Nanobody mutants against a putative PIN family toxin

The target was a putative toxin-antitoxin system toxin component, PIN family, from the DPANN group.

Target sequence: MTKIKAVLDTNIILSSIFWRGKEHEVVKKGLEGDYVLVTSKDIVDEVVRTLRDKFRFPEDKIEELLALLKNFCEIITIKTRLKIVTEDPTDDKIIETAVDGNADFIVTGDKHLLKLKEHKGIKIMSSGEFLELIGR

Starting nanobody, numbered sequentially along the chain: QVQLAESGGGLVQPGGSLRLSCSASGGVSSILYMGWYRQAPGKQRELVASIILGPLGFTNYADSVKGRFTISRDNVEKRVYLEMNNLKPEDTAVYYCNAATLDDSYWGQGTQVTVSS

Here is the predicted structure of the unmutated complex.
């Protein structure tokens, strides 16, 4: 049985830190190994910058998050640069990470990405849809 | 849209106390962060104190105000307070409330605090 690979939107990771909801459960299951959580340096850097600069997180808490991601996620370096019809570079790096990381799924709350439904065989779904998929 | 309303500024003598209040209205359920910033004439806006809302509860203070100022929150009304004690002339500034969601950041119009004899 090959484990599912999924890339999480930056805001899924951020939401998981603030709330114990579906986003938290998705991240938790990835860190626990229920699926392969694929991410990239670009996504991780955005999460860290947002926590440090916007939310003023203590540095020791940021370091704890980084250690979890490094130990329990597949972190790739993006080699593919896509010229996608999106106005948010954050959306581009999510898709680029999924392509370069050979992900099966992208998990997002972004309606623009959700409307695509898929990109190059990579299915795009909400946190709730993904939890139903892996919770069986 | 989140809207922020500050109150509690004023004129006070050195060594005195003030309590600032900031209430949020509008789309308040998505607010994750609230904080106080200040700007004196000719200076850059600087962080005074901040708090992460919800169970995390992390606070942050500028070194210049540690031990004198306290940020606190009212969970029910999405309101934060800044208790300012042992005020100094250097604390004179316009104090701005700031709130942030994952996507956006919001600012109040500011309240003047003046510490003078």
């Amino acid at each position: 049985m090959t484990k599912i690979k999924a890339v999480l939107d930056t805001n899924i990771i951020l939401s998981s830190i603030f709330w114990r909801g579906k986003e938290h459960e998705v991240v938790k299951k990835g860190l626990e190994g229920d699926y392969v959580l694929v991410t990239s340096k670009d996504i991780v850097d955005e999460v860290v910058r947002t926590l440090r600069d916007k939310f003023r997180f203590p540095e020791d808490k940021i370091e704890e998050l980084l250690a979890l991601l490094k130990n329990f996620c597949e972190i790739i370096t993006i080699k593919t640069r896509l010229k996608i019809v999106t106005e948010d570079p954050t959306d581009d790096k999510i898709i680029e990470t999924a392509v370069d990381g050979n992900a099966d799924f992208i998990v997002t709350g972004d309606k623009h990405l959700l409307k695509l439904k898929e990109h190059k065989g990579i299915k795009i779904m909400s946190s709730g849809e993904f939890l139903e998929l892996i919770g069986r | 849209q989140v809207q922020l309303a500050e109150s509690g500024g004023g004129l006070v003598q050195p060594g005195g106390s003030l309590r600032l209040s900031c209430s949020a209205s509008g789309g308040v359920s998505s607010i994750l962060y609230m904080g106080w910033y200040r700007q004196a004439p000719g200076k850059q806006r600087e962080l005074v104190a901040s708090i992460i809302l919800g169970p995390l509860g992390f606070t942050n203070y500028a070194d210049s105000v540690k031990g004198r100022f306290t940020i606190s929150r009212d969970n029910v009304e999405k309101r934060v307070y800044l208790e300012m004690n042992n005020l100094k002339p250097e604390d004179t500034a316009v104090y701005y409330c700031n709130a942030a969601t994952l996507d956006d950041s919001y600012w109040g119009q500011g309240t003047q605090v003046t510490v003078s004899s």

All structures and binding effects described here were predicted by computation, and none was measured in a laboratory.

Mutant 1. The starting nanobody received Leu32→Phe in CDR1 and Phe58→Arg in CDR2. Leu32 had rested against target Phe18, Trp19 and Phe55, and Phe58 against target Phe57, Pro58 and Lys61. The mutant was a far poorer predicted binder, could not be placed reliably on the target, and was dropped. Phenylalanine may have crowded the aromatic cluster, or arginine may have been repelled by target Lys61, but the two effects could not be separated.

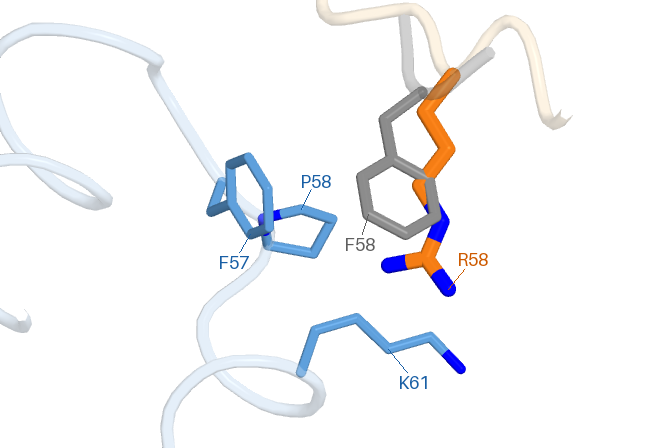
Phe58→Arg laid onto the earlier design's pose, with the old side chain in gray, the new one in orange, and target Phe57, Pro58 and Lys61 in blue. Throughout, dashed lines are the polar contacts of just the one model drawn; a bond that most other predictions lack is treated as absent in the text.

Mutant 2. Leu56→Gly removed a CDR2 side chain that lay against target Ile17 and Phe18. The mutation was computed to be strongly unfavorable, and the starting design remained the running best. No dependable binding arrangement emerged. Glycine probably left this hydrophobic patch uncovered and may also have loosened the loop.

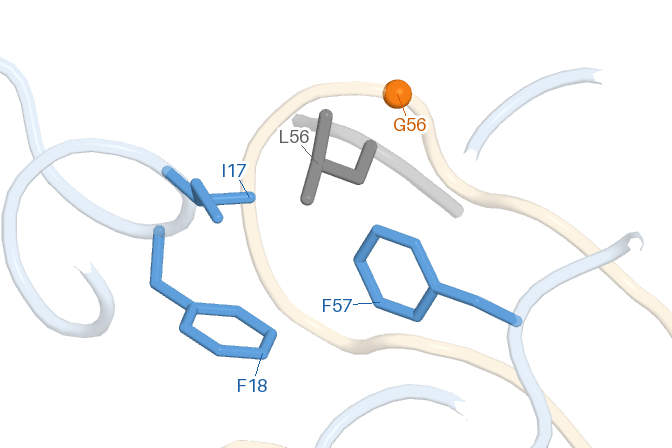
Leu56→Gly near target Ile17, Phe18 and Phe57.

Mutant 3. Thr101→Tyr altered a CDR3 residue whose backbone hydrogen-bonded to target Lys54. This gave a much poorer predicted binder, with an uncertain position on the target, and was not kept. Tyrosine has the same backbone groups, so the hydrogen bond alone did not explain the result; its ring may have been too bulky, or the loop may have depended on threonine's branched shape.

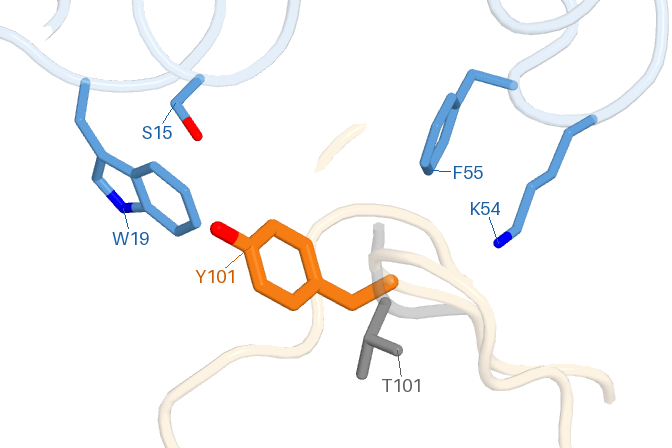
Thr101→Tyr laid onto the earlier design's pose, with target Ser15, Trp19, Lys54 and Phe55.

Mutant 4. Leu56→Val shortened the side chain touching target Ile17 and Phe18 while keeping it hydrophobic. Valine was computed to be highly unfavorable, yielded no trustworthy complex, and was discarded. Together with the glycine mutant, this suggested that the patch needed leucine's reach and shape as well as its nonpolar character.

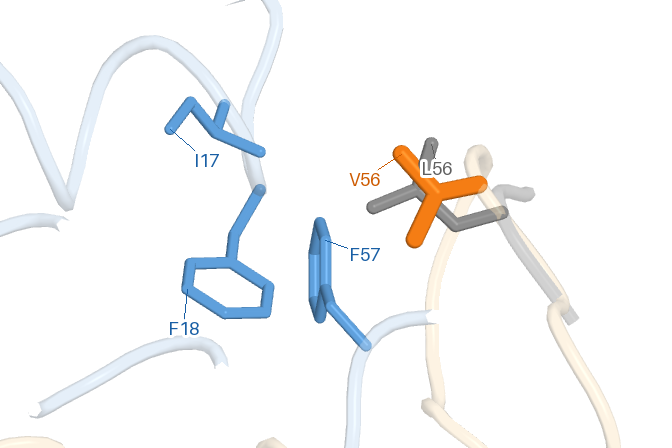
Leu56→Val beside target Ile17, Phe18 and Phe57.

Mutant 5. Ser50→Ile enlarged a CDR2 residue that only grazed target Arg56. The result was a far poorer predicted binder whose placement was unresolved, and serine stayed. A branched hydrocarbon may have taken space needed by the target arginine while offering it no hydrogen bond.

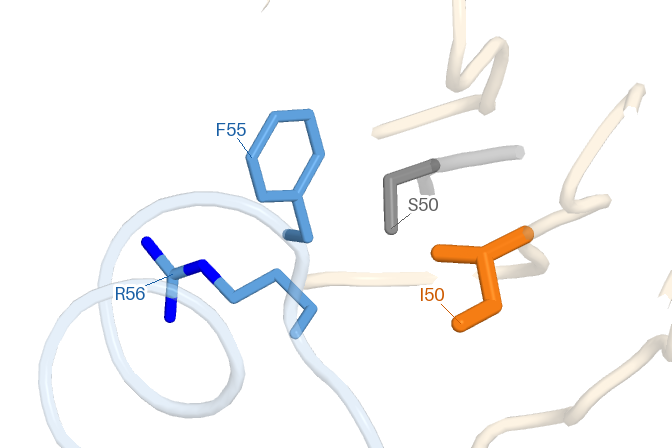
Ser50→Ile with target Phe55 and Arg56.

Mutant 6. Ile52→Glu replaced a CDR2 side chain nestled among target Phe18, Phe55 and Phe57. The substitution was computed to be very unfavorable and was set aside. No reliable complex was obtained, probably because burying a carboxylate among three nonpolar rings strips away its water without supplying a charged partner.

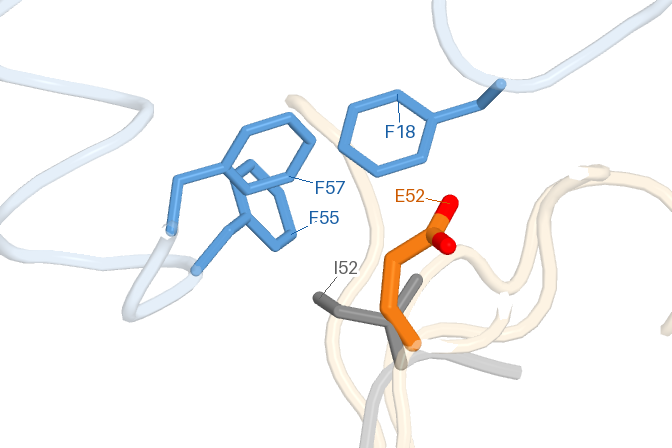
Ile52→Glu among target Phe18, Phe55 and Phe57.

Mutant 7. Tyr33→Ile in CDR1 was combined with Asp104→Ile in CDR3. Tyr33 had leaned on target Phe55 and Arg56, while Asp104 had made only marginal contact with target Lys54. The pair produced a much poorer predicted binder with no well-defined docking, leaving the starting design as the running best. Each mutation removed a polar group near a positive target residue, and either or both could have been responsible.

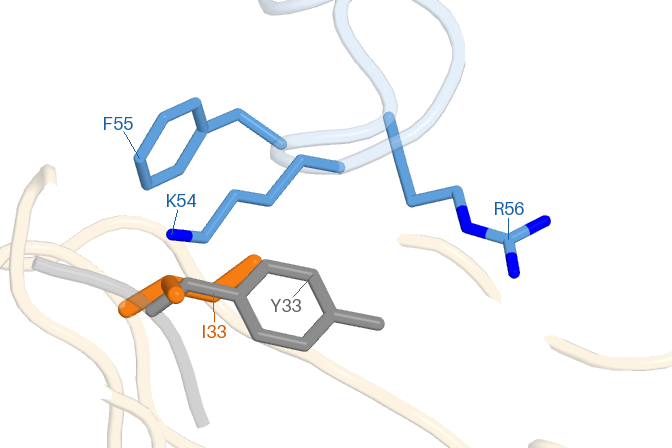
Tyr33→Ile with target Lys54, Phe55 and Arg56.

Mutant 8. Leu32→Pro changed the CDR1 residue facing target Phe18, Trp19 and Phe55. This mutant was a better predicted binder and became the running best. Pro32 kept all three neighbors, and binder Ser30 came into contact with target Trp19. A more compact side chain may have let the loop settle closer to the aromatic cluster.

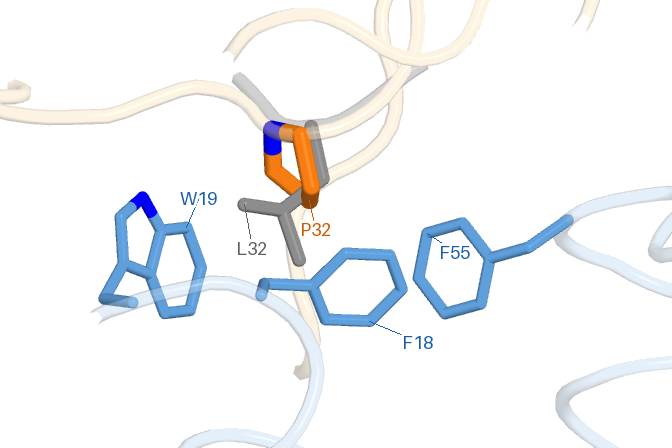
Leu32→Pro against target Phe18, Trp19 and Phe55.

Mutant 9. The new running best received Pro32→Ala and, in CDR2, Pro55→Arg. Pro32 had touched target Phe18, Trp19 and Phe55, whereas Pro55 had only brushed target Phe18. Together the mutations were computed to be favorable, and both were carried forward. Ala32 retained the aromatic neighbors, consistent with a small residue being sufficient there. However, the contact between binder Ser30 and target Trp19 disappeared, and binder Arg55 sat near the like charge of target Arg20. The contacts did not explain the gain, and neither mutation could be credited alone.

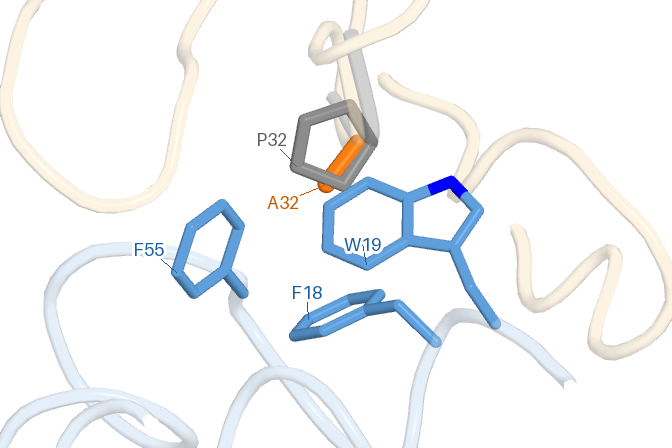
Pro32→Ala against target Phe18, Trp19 and Phe55.

Mutant 10. Asp103→His exchanged a CDR3 residue that hydrogen-bonded to target Asn11. The mutation was computed to be roughly neutral, so Asp103 was retained. Histidine rested against Asn11 without the hydrogen bond, suggesting that this bond contributed little or that the ring contact made up for it.

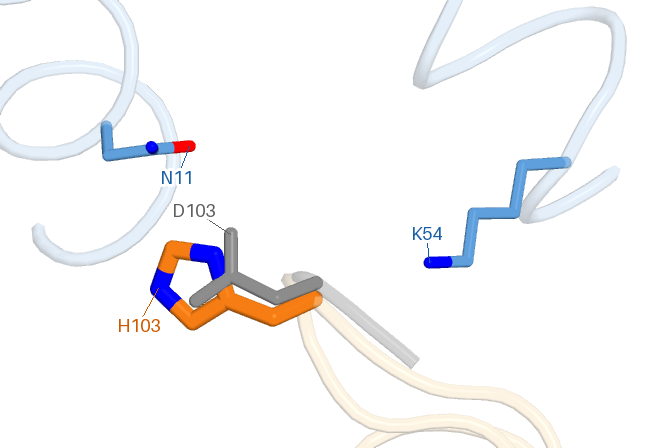
Asp103→His with target Asn11 and Lys54.

Mutant 11. Arg55→Tyr removed the binder's positive charge next to target Arg20. The mutant was about as good a predicted binder as the running best and did not replace it. Tyr55 hydrogen-bonded to the backbone of target Ile17 and lay along Arg20. Since these contacts brought no clear gain, the neighboring like charges may have cost little, perhaps because water screened them.

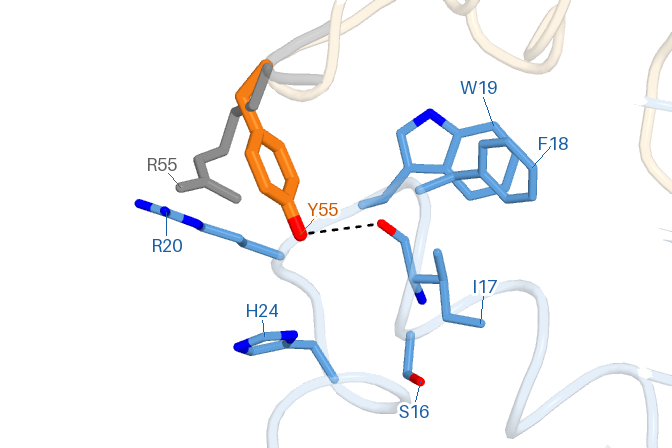
Arg55→Tyr with target Ser16, Ile17, Phe18, Trp19, Arg20 and His24.

Mutant 12. Ile31→Asn put a polar group at a CDR1 position in only faint contact with target Trp19. It was computed to be strongly unfavorable and was not adopted. Asn31 remained just as peripheral, but in CDR2, Leu56 lost its contact with target Phe18 while Arg55 formed a backbone-to-backbone hydrogen bond with that residue. The local contacts did not account for the loss; isoleucine may instead have helped to hold the binding loops in shape.

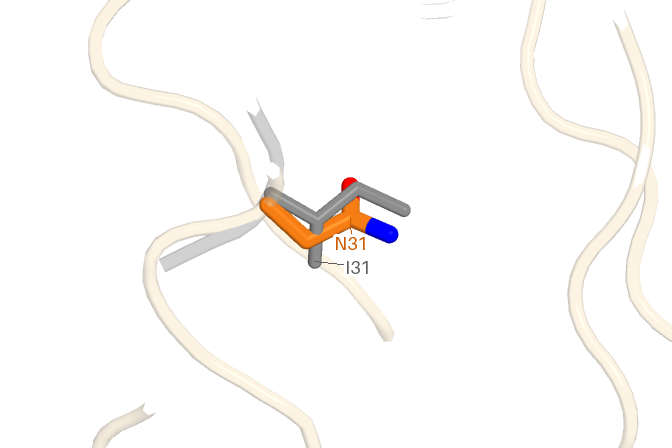
Ile31→Asn, with no target residue close enough to be drawn.

Mutant 13. Tyr33→Glu replaced the CDR1 ring lying against target Phe55 and Arg56. The mutant was a better predicted binder and took over as the running best. Glu33 still touched Phe55 and formed a salt bridge with Arg56, whose backbone also gained a hydrogen bond from binder framework residue Asn60. Glutamate probably suited this boundary because its methylene groups could meet the ring while its carboxylate paired with the arginine.

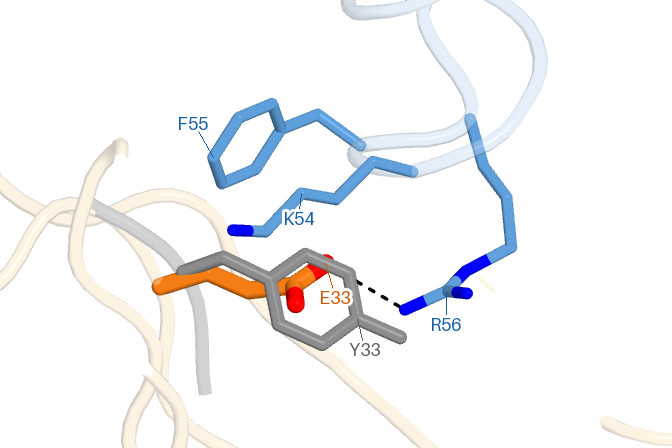
Tyr33→Glu with target Lys54, Phe55 and Arg56.

Mutant 14. Arg55→Trp and Phe58→Lys were introduced together in CDR2. Arg55 had lain against the like-charged target Arg20, and Phe58 against target Phe57, Pro58 and Lys61. The combination was a far poorer predicted binder and was dropped. Trp55 touched Arg20 and hydrogen-bonded to the backbone of target Ile17, much as tyrosine had, but Lys58 kept only Pro58. Binder Ile52 lost target Phe55, Leu56 lost target Ile17, and Asn60 lost its hydrogen bond. The tolerance of tyrosine at position 55 made Lys58 the likelier cause, although it was not tested alone.

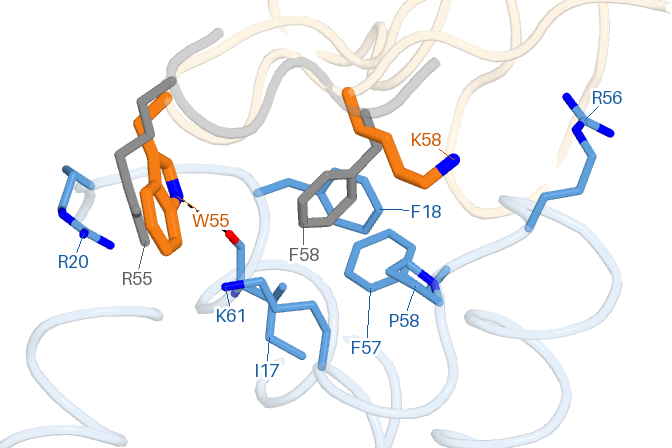
Arg55→Trp and Phe58→Lys with target Ile17, Phe18, Arg20, Arg56, Phe57, Pro58 and Lys61.

Mutant 15. Phe58→Asp by itself replaced the ring contacting target Phe57, Pro58 and Lys61. The change was computed to be highly unfavorable, and the running best stood. Asp58 formed a salt bridge with Lys61, and binder Arg55 and Asp104 gained backbone hydrogen bonds to target Phe18 and Lys54, respectively. However, Asp58 no longer touched Phe57 or Pro58, binder Ile52 also lost Phe57, and the Asn60 hydrogen bond disappeared. The new polar contacts apparently could not repay the lost hydrophobic ones.

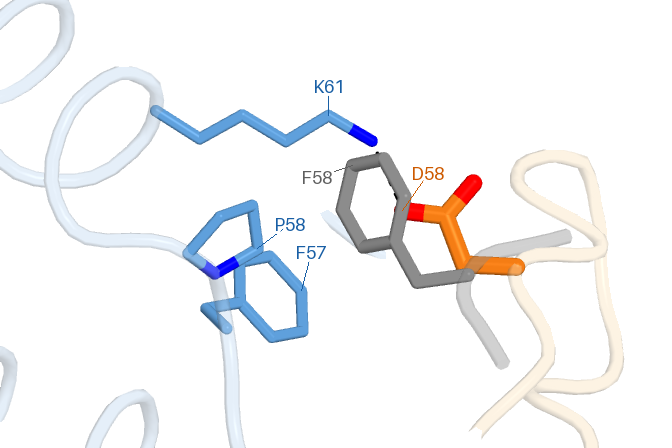
Phe58→Asp with target Phe57, Pro58 and Lys61.

The overall best was mutant 13, which differed from the start by Leu32→Ala, Tyr33→Glu and Pro55→Arg. It was a far better predicted binder than the starting nanobody, and its interface was modelled with confidence.

Final sequence: QVQLAESGGGLVQPGGSLRLSCSASGGVSSIAEMGWYRQAPGKQRELVASIILGRLGFTNYADSVKGRFTISRDNVEKRVYLEMNNLKPEDTAVYYCNAATLDDSYWGQGTQVTVSS

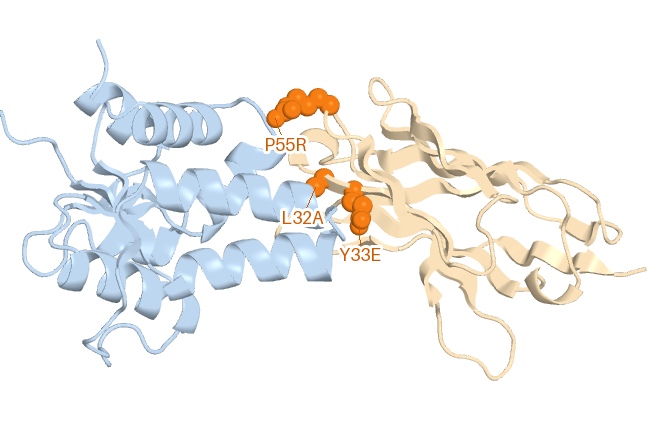
The whole final complex, with the target in pale blue, the binder in pale orange, and side chains that differ from the start as orange spheres.

The predictions favored a binder that covered the target's hydrophobic surface around Ile17, Phe18, Trp19, Phe55 and Phe57. That meant a compact residue at binder position 32, isoleucine at 52, leucine at 56 and phenylalanine at 58. Leu102, never varied, also lay against this surface and joined Thr101 in making backbone hydrogen bonds to target Lys54. Around target Arg56, the favored arrangement was an acidic side chain at 33, with hydrogen bonds from the small Ser50 and from Asn60, and a contact from framework Leu47. Positions 55 and 103 tolerated tyrosine and histidine, respectively. The predictions argued against charge at 52 or 58, shorter side chains at 56, added bulk at 50 or 101, and a polar replacement for Ile31. A salt bridge was favored where it preserved the neighboring hydrophobic contact, and disfavored where it came at that contact's expense.